# Designing a Minibinder Against a Bacteroidales Thioesterase-Like Protein

The target is a fluoroacetyl-CoA-specific thioesterase-like domain-containing protein from Bacteroidales, possibly represented here by a single domain. The site lies along its N-terminal strand.

Target sequence: MLIFMKTFTQTIHVDSSMTASKLGSGSLNVFATPAMVAWMENTAILSIENLEEGQTTVGIEINVKHLKASKVSEEITFTSTLIRQEKRIYEFEITAHDSKSNLIGSATHKRATVEIERFMRKLDK

Starting 64-residue binder: DKSKKIYYEIYAKLLNGKIFDVSVYKYVDGKQISKTEYEVEKEKLDEFLKRFEGKDVEVVINEN

The predicted pose of the binder on its target:
Amino acid sequence: MLIFMKTFTQTIHVDSSMTASKLGSGSLNVFATPAMVAWMENTAILSIENLEEGQTTVGIEINVKHLKASKVSEEITFTSTLIRQEKRIYEFEITAHDSKSNLIGSATHKRATVEIERFMRKLDK
Amino acid sequence: DKSKKIYYEIYAKLLNGKIFDVSVYKYVDGKQISKTEYEVEKEKLDEFLKRFEGKDVEVVINEN
Repeated sequence: MLIFMKTFTQTIHVDSSMTASKLGSGSLNVFATPAMVAWMENTAILSIENLEEGQTTVGIEINVKHLKASKVSEEITFTSTLIRQEKRIYEFEITAHDSKSNLIGSATHKRATVEIERFMRKLDK
Repeated sequence: DKSKKIYYEIYAKLLNGKIFDVSVYKYVDGKQISKTEYEVEKEKLDEFLKRFEGKDVEVVINEN
């Protein structure tokens, strides 16, 4: 690979739609674990270049640690690092940090490239 | 709505005489929305930069 993406980084603000109380994953008005997981996956997705027309990736594994609670309005910075790509399989390490650079979560994640129409058609069987 | 200004800053630093460490920052209306880092073989830097033709971009290259 003569051109290789190492990392992709983005920042989001926690809003009230992303809280544990809103999503039903807990009772507190804090950044929900499943919301953090969704943003981790989104960050990995955005780091994938050169998919052909009609292709996408689907998540096949994610292992997550949620290490620190975050309030609504906090900025969270997600970084996805591509660890390995073999054929259709991508493997990532993902971190999340708050605005004070505290590590609030980490994950390992695998995604598989699929042909959209073929994948959806197989679900009908 | 068309007033959103998208621009890029690209910093490339040559490592060991062979590989550029390239950072691409994307901004929308003056706010950094993402940063992407690449390793690019020296002879492929021009090919890499063609991705940004026609875009609002500033490029800084450091070869030592």

The binder's third strand pairs with the target's through backbone hydrogen bonds, from target Leu2 to Thr9. Its second strand and first helix add salt bridges to target Lys6 and Glu49, respectively. All structures and binding effects here are computed rather than measured, and may be mistaken.

Each round makes substitutions in the best binder so far, called the parent sequence.

## Round 1

Ile6, in the first strand and without a lasting target contact, changes to Glu. Lys44, on the helix against target Leu2, changes to Leu. The pair is predicted to be harmless but no improvement, so the parent sequence stays. Leu44 additionally reaches target Met1 and Ile3, showing that more contact need not mean a better design.

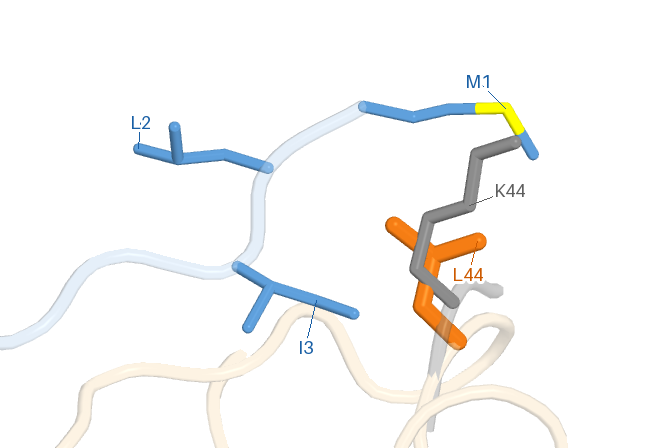
Lys44 to Leu, with the old side chain gray, the new one orange, and target Met1, Leu2 and Ile3 blue. Only one of the repeated predictions is pictured each time, with dashes for its possible hydrogen bonds; the text goes by what most predictions agree on, which may be fewer bonds.

## Round 2

Tyr38 to Leu and Glu39 to Asp alter the pairing strand. Tyr38 rests against target Phe4 and Met5 and hydrogen-bonds to target Glu49; Glu39 pairs with target Phe4 and touches target Lys6. The variant scores far below the parent sequence and cannot be placed reliably. Leucine may cover this patch less well than an aromatic ring.

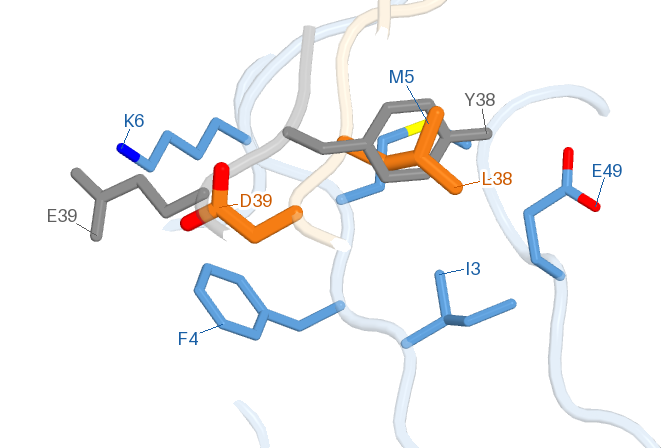
Tyr38 to Leu and Glu39 to Asp, beside target Phe4, Met5, Lys6 and Glu49.

## Round 3

Tyr38 to Phe and helix residue Arg51 to Gln change the side chains that hold target Glu49 by a hydrogen bond and a salt bridge. Together they are expected to hurt greatly. No dependable complex emerges, perhaps because the hydroxyl and the positive charge disappear at once.

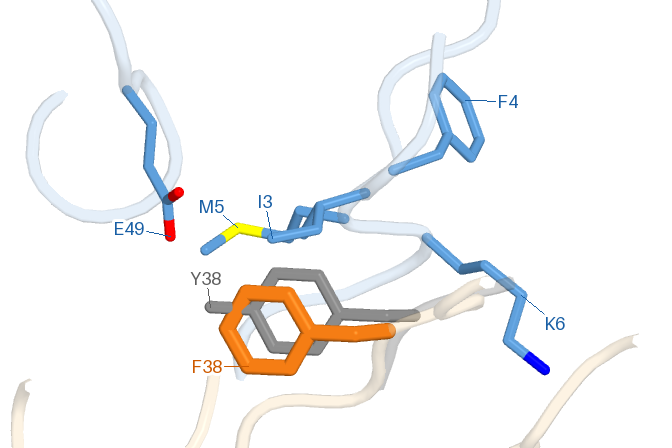
Tyr38 to Phe, near target Phe4, Met5 and Glu49.

## Round 4

Lys31, which grazes target His13 and Glu75 from the third strand, changes to Ser. Phe48, on the helix against target Ile3, changes to Met. Both are predicted to be tolerated together, without gain, and neither is kept. Ser31 has no lasting contact. Met48 still meets target Ile3, joined by binder Lys44 and Glu47, so this hydrophobic spot apparently stays covered.

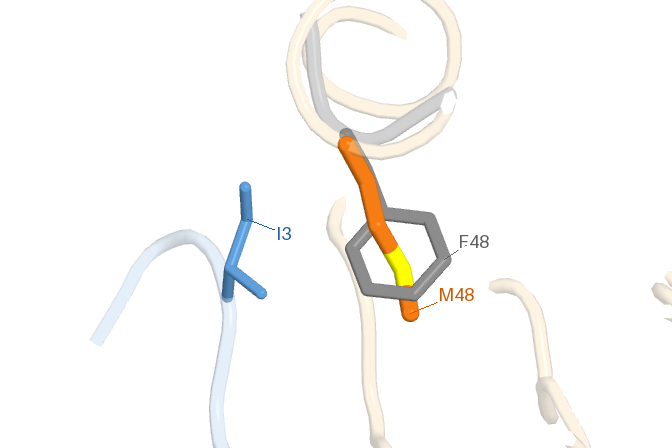
Phe48 to Met, beside target Ile3.

## Round 5

Tyr38 to Trp and Glu39 to Asp revisit the positions facing target Phe4, Met5, Lys6 and Glu49. The combination is computed to be favorable and becomes the parent sequence.

Trp38 loses the hydrogen bond to target Glu49 but reaches target Ile3, as do binder Lys44 and Glu47. Asp39 keeps the backbone pairing and adds a salt bridge to target Lys6. This variant differs from round 2 only at position 38, so tryptophan suits it much better than leucine, probably through its broad ring. Whether it beats tyrosine is not isolated.

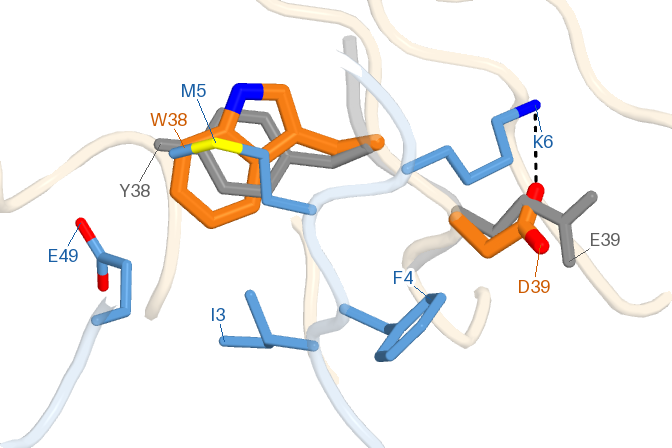
Tyr38 to Trp and Glu39 to Asp, with target Ile3 through Lys6 and Glu49.

## Round 6

The substitutions are Asp21 to Tyr, Ser34 to Leu and Glu37 to Gln. From the second strand, Asp21 forms a salt bridge with target Lys6; on the third, Ser34 touches target Phe8 and Glu37 pairs with target Lys6 and Thr7. The set is predicted to be very damaging, and the binder's placement becomes uncertain. Removing negative charge around the target lysine is a plausible cause.

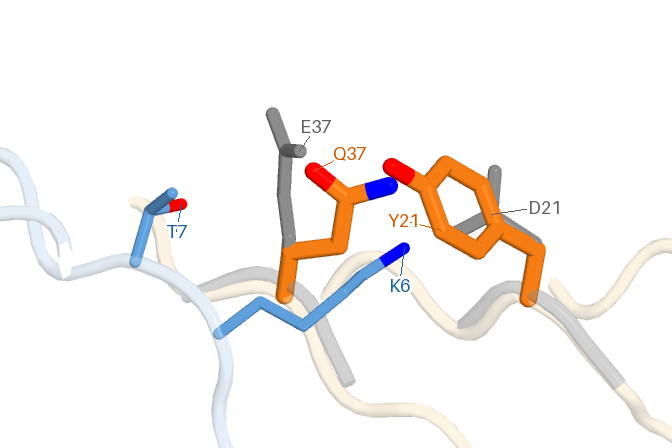
Glu37 to Gln and Asp21 to Tyr, overlaid on the parent pose near target Lys6 and Thr7.

## Round 7

Glu37 to Asp shortens the residue paired with target Lys6 and Thr7, while Phe48 to Thr replaces the ring against target Ile3. The result is computed to be strongly unfavorable, with no convincing binding mode. Aspartate generally forms strands poorly, and threonine offers less hydrophobic surface than phenylalanine or methionine; either could matter.

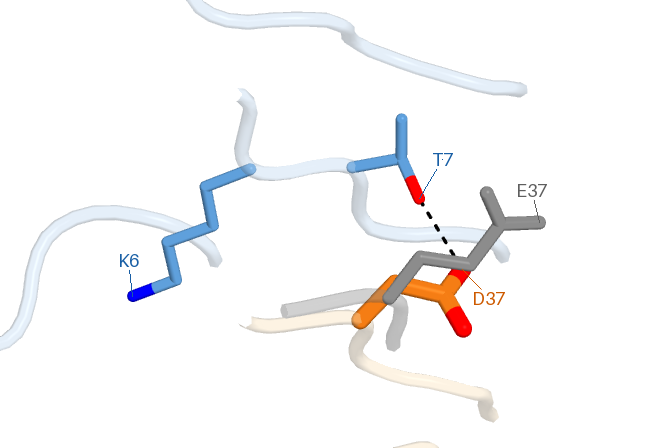
Glu37 to Asp, opposite target Lys6 and Thr7.

## Round 8

Lys31, which in this parent sequence forms a salt bridge with target Glu75, changes to Gly. Asp39, partner of target Phe4 and Lys6, changes to Pro. This is expected to hurt severely, and no reliable interface is found. Proline lacks the amide hydrogen used in strand pairing, making it a likely cause, though both salt-bridging groups are also removed.

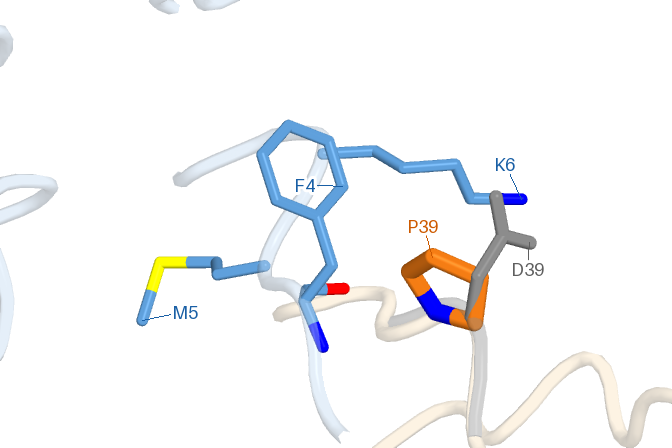
Asp39 to Pro, overlaid on the parent pose beside target Phe4, Met5 and Lys6.

## Round 9

Thr36 to Asn, Glu37 to Ile and Trp38 to Lys rewrite the middle of the pairing strand, which contacts target Ile3 through Phe8 and Glu49. The design scores far below the parent sequence. Its contacts cannot be assigned, but a flexible, charged lysine seems a poor replacement for a ring on a largely hydrophobic patch.

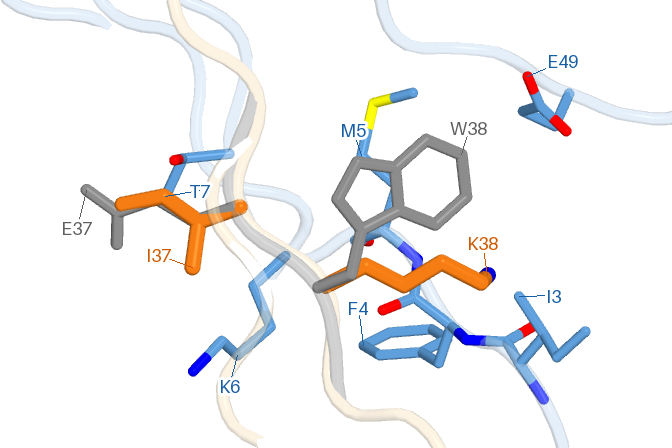
Glu37 to Ile and Trp38 to Lys, overlaid on the parent pose along target Ile3 through Thr7 and Glu49.

## Round 10

Lys31 to Arg alters the partner of target Glu75. Glu41 to Leu changes the strand residue paired with target Leu2, and Lys44 to Glu reverses a charge beside target Leu2 and Ile3. These are predicted to be very harmful together, leaving the complex unresolved. Glutamate may cover the hydrophobic residues less well than lysine's longer chain, but no substitution is isolated.

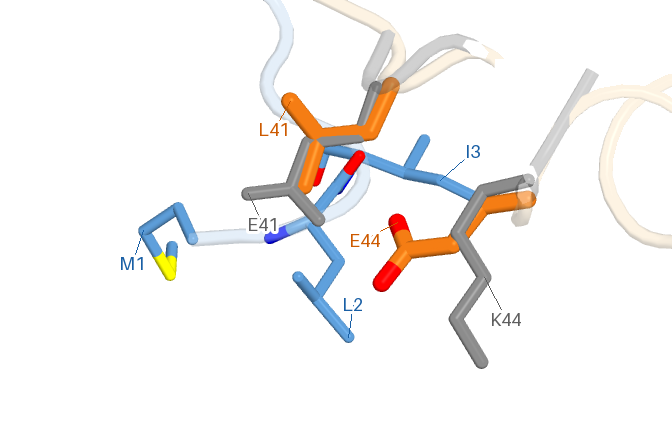
Glu41 to Leu and Lys44 to Glu, overlaid on the parent pose near target Met1, Leu2 and Ile3.

## Round 11

Asp39 to Ile replaces a salt-bridge partner of target Lys6, and Phe48 to Leu trims the side chain against target Ile3. The effect is computed to be highly unfavorable, with no trustworthy placement. Since position 48 earlier accepts methionine, suspicion falls more on the lost charge.

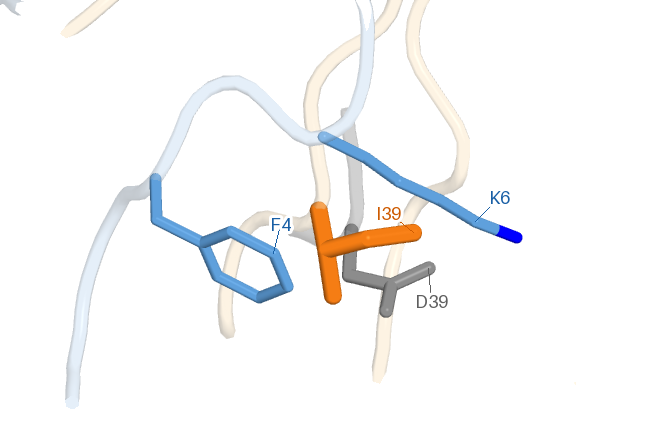
Asp39 to Ile, beside target Phe4 and Lys6.

## Round 12

Asp39 to Tyr and Arg51 to Tyr put rings where charged side chains meet target Lys6 and Glu49. The variant scores far below the parent sequence and has no well-defined bound position. Tyrosine can hydrogen-bond but cannot replace either salt bridge, which may explain the loss.

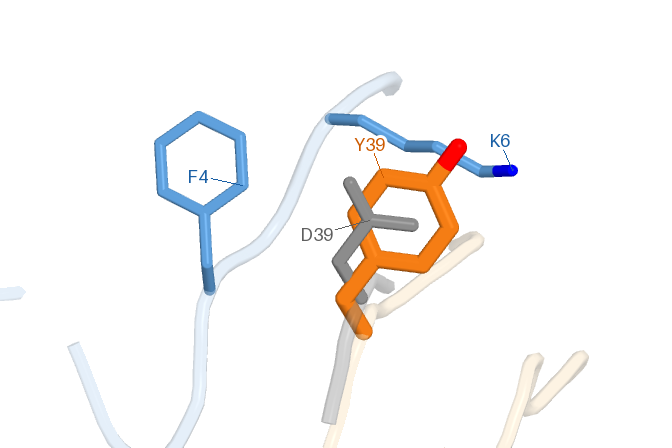
Asp39 to Tyr, beside target Phe4 and Lys6.

## Round 13

Ile33, brushing target Thr9 through Thr11 from the pairing strand, changes to Asn. Glu41, paired with target Leu2, changes to Lys. The substitutions are predicted to be tolerated but bring no gain, and are not kept. Asn33 remains in faint contact. Lys41 preserves the pairing and packing, suggesting that charge matters little there.

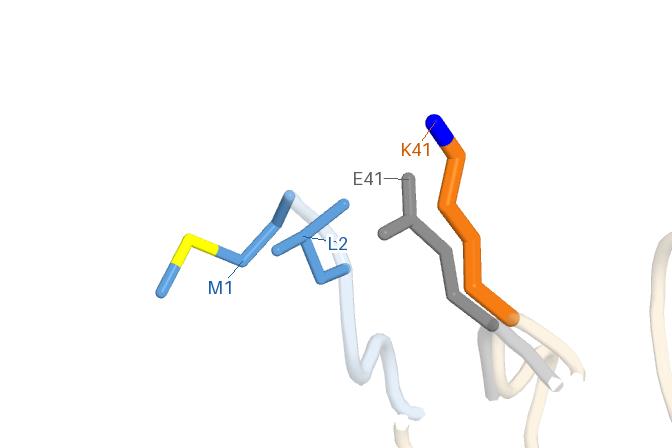
Glu41 to Lys, near target Met1 and Leu2.

## Round 14

Lys35 to Val and Glu37 to Asp change residues paired with target Thr9 and with target Lys6 and Thr7. Trp38 to Met replaces the ring over target Ile3 through Met5. The combination is predicted to be severely damaging, and no credible complex results. It echoes earlier losses involving Asp37 or a nonaromatic residue 38, so either may contribute.

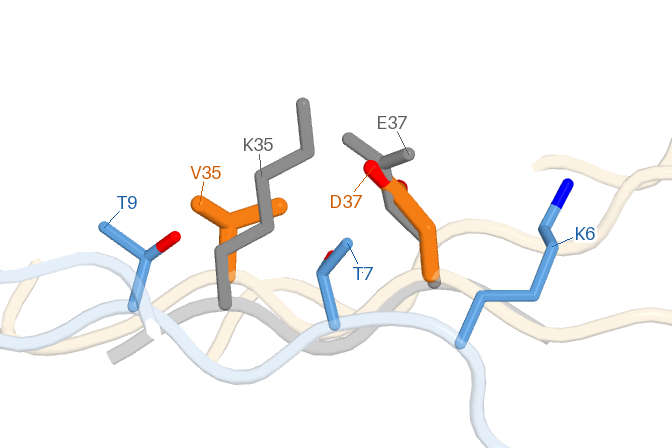
Glu37 to Asp and Lys35 to Val, overlaid on the parent pose opposite target Lys6, Thr7 and Thr9.

## Round 15

Gln32 to Phe and Ile33 to Arg, early in the pairing strand, accompany Lys44 to Leu. Gln32 has no lasting contact, Ile33 skims target Thr9 through Thr11, and Lys44 lies against target Leu2 and Ile3. The set is expected to help and is carried forward.

Phe32 now rests against target Thr9 and Thr11, and Arg33 extends the backbone pairing to target Thr11. Leu44 and binder Glu41 both reach target Met1. Because Leu44 brings no net gain in round 1, the longer pairing and new ring are the likelier source of the benefit.

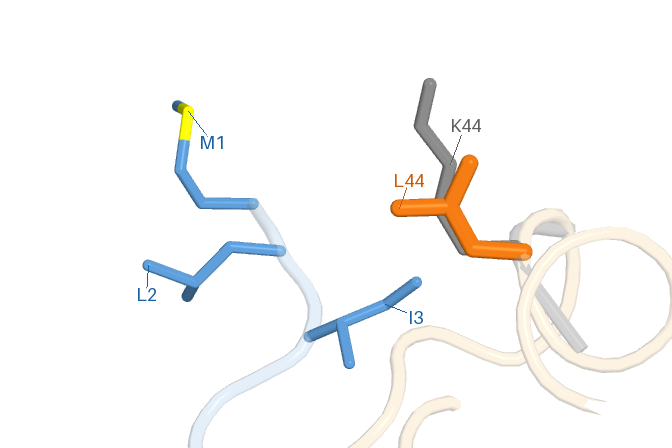
Lys44 to Leu, with target Met1, Leu2 and Ile3.

## Round 16

Thr36 to Ala shrinks a side chain touching target Met5 and Phe8. Trp38 to Tyr restores the original ring over target Ile3 through Met5 and Glu49. The pair is predicted to be advantageous and enters the parent sequence.

Both positions keep their packing partners, and Tyr38 regains the hydrogen bond to target Glu49. Farther along, binder Phe32 and Arg33 gain hydrogen bonds to target Thr11, and Arg33 also to target Gln10, while binder Glu47 leaves target Ile3. The smaller side chains may let the strands settle together more snugly.

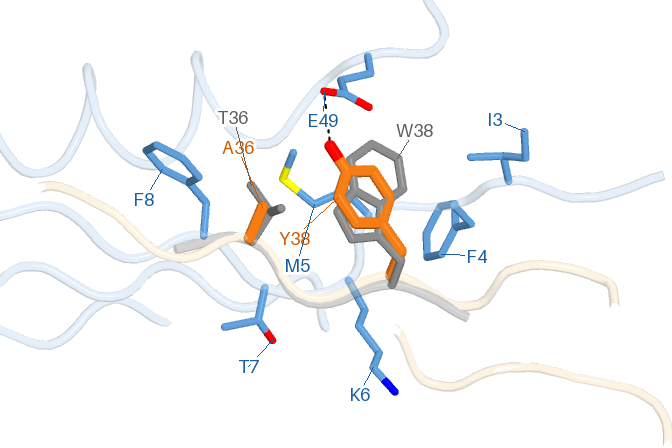
Trp38 to Tyr and Thr36 to Ala, along target Ile3 through Phe8 and Glu49.

## Round 17

Lys35, paired with target Thr9, changes to Arg; Leu44, covering target Met1 through Ile3, changes to Val. The variant scores level with the parent sequence, which is retained. Arg35 keeps the backbone bond. Val44 no longer reaches target Met1, and binder Ala36 and Glu37 lose packing against target Phe8 and Thr7, apparently at little cost.

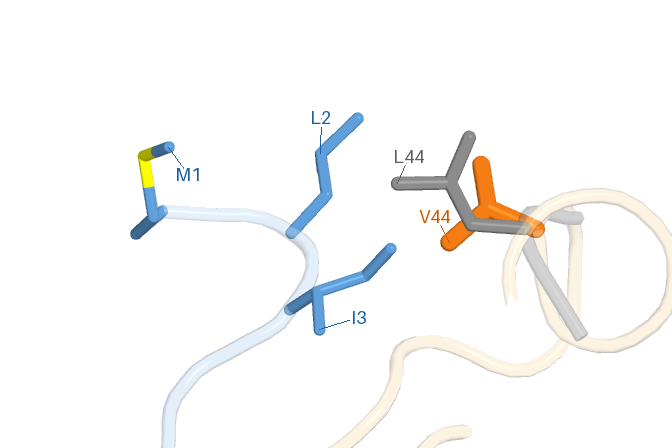
Leu44 to Val, near target Met1, Leu2 and Ile3.

## Round 18

The substitutions are Arg33 to Asp, Ser34 to Asn and Glu37 to Asn. Arg33 hydrogen-bonds to target Gln10 and Thr11, Ser34 touches target Phe8 and Gln10, and Glu37 lies along target Lys6 and Thr7. The outcome is computed to be strongly unfavorable. Asp33 only grazes target Gln10, Asn34 retains just target Phe8, and Asn37 keeps only its backbone bonds. Binder Phe32 also loses its bond to target Thr11, suggesting that this end of the pairing frays.

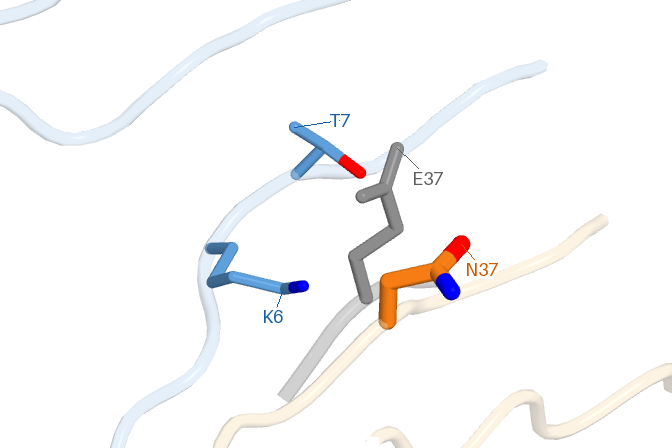
Glu37 to Asn, opposite target Lys6 and Thr7.

## Round 19

Arg33 to Leu and Arg51 to Tyr replace the arginines engaging target Gln10 and Thr11, and target Glu49, respectively. This is predicted to be very harmful. Leu33 makes only glancing contact, and Tyr51 none that persists. Binder Phe32 and Glu41 lose hydrogen bonds to target Thr11 and Leu2, and binder Leu44 leaves target Ile3. The interface seems to loosen at both ends.

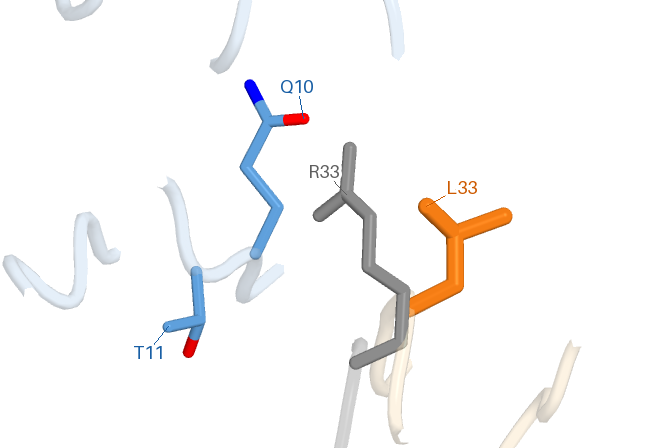
Arg33 to Leu, beside target Gln10 and Thr11.

## The final design

The best design comes from round 16 and scores far above the start. It carries Gln32 to Phe, Ile33 to Arg, Thr36 to Ala, Glu39 to Asp and Lys44 to Leu.

Final sequence: DKSKKIYYEIYAKLLNGKIFDVSVYKYVDGKFRSKAEYDVEKELLDEFLKRFEGKDVEVVINEN

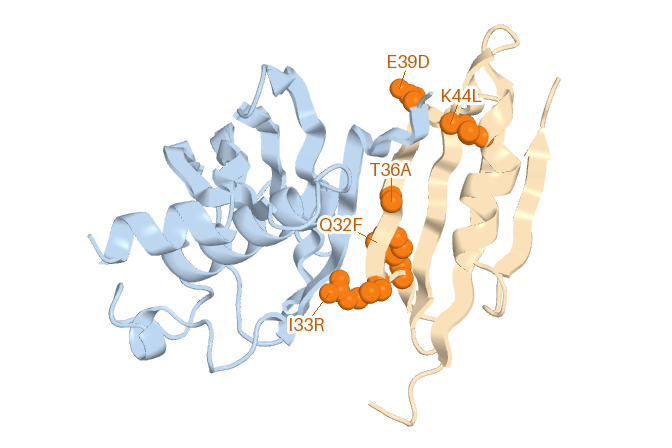
The final complex, with the target pale blue, the binder pale orange, and side chains that differ from the start as orange spheres.

## What this target wants from a binder

The predictions favor a strand paired along target Leu2 through Thr11, with binder Phe32 and Arg33 securing the Thr11 end. At the center they favor Tyr or Trp at binder position 38, the best combination being Tyr38 with a small Ala36. Hydrophobic binder residues at 40, 44 and 48 cover target Met1 through Ile3. Acidic residues at binder positions 21, 37 and 39 suit target Lys6, while binder Arg51 complements target Glu49.

Binder positions 35, 41 and 44 accept some variation. The predictions disfavor proline in the pairing strand, a nonaromatic residue at 38, replacing Glu37 or Arg33, and removing the charged partners of target Lys6 and Glu49. Because the substitutions come in groups, most of these preferences are inferences from combinations.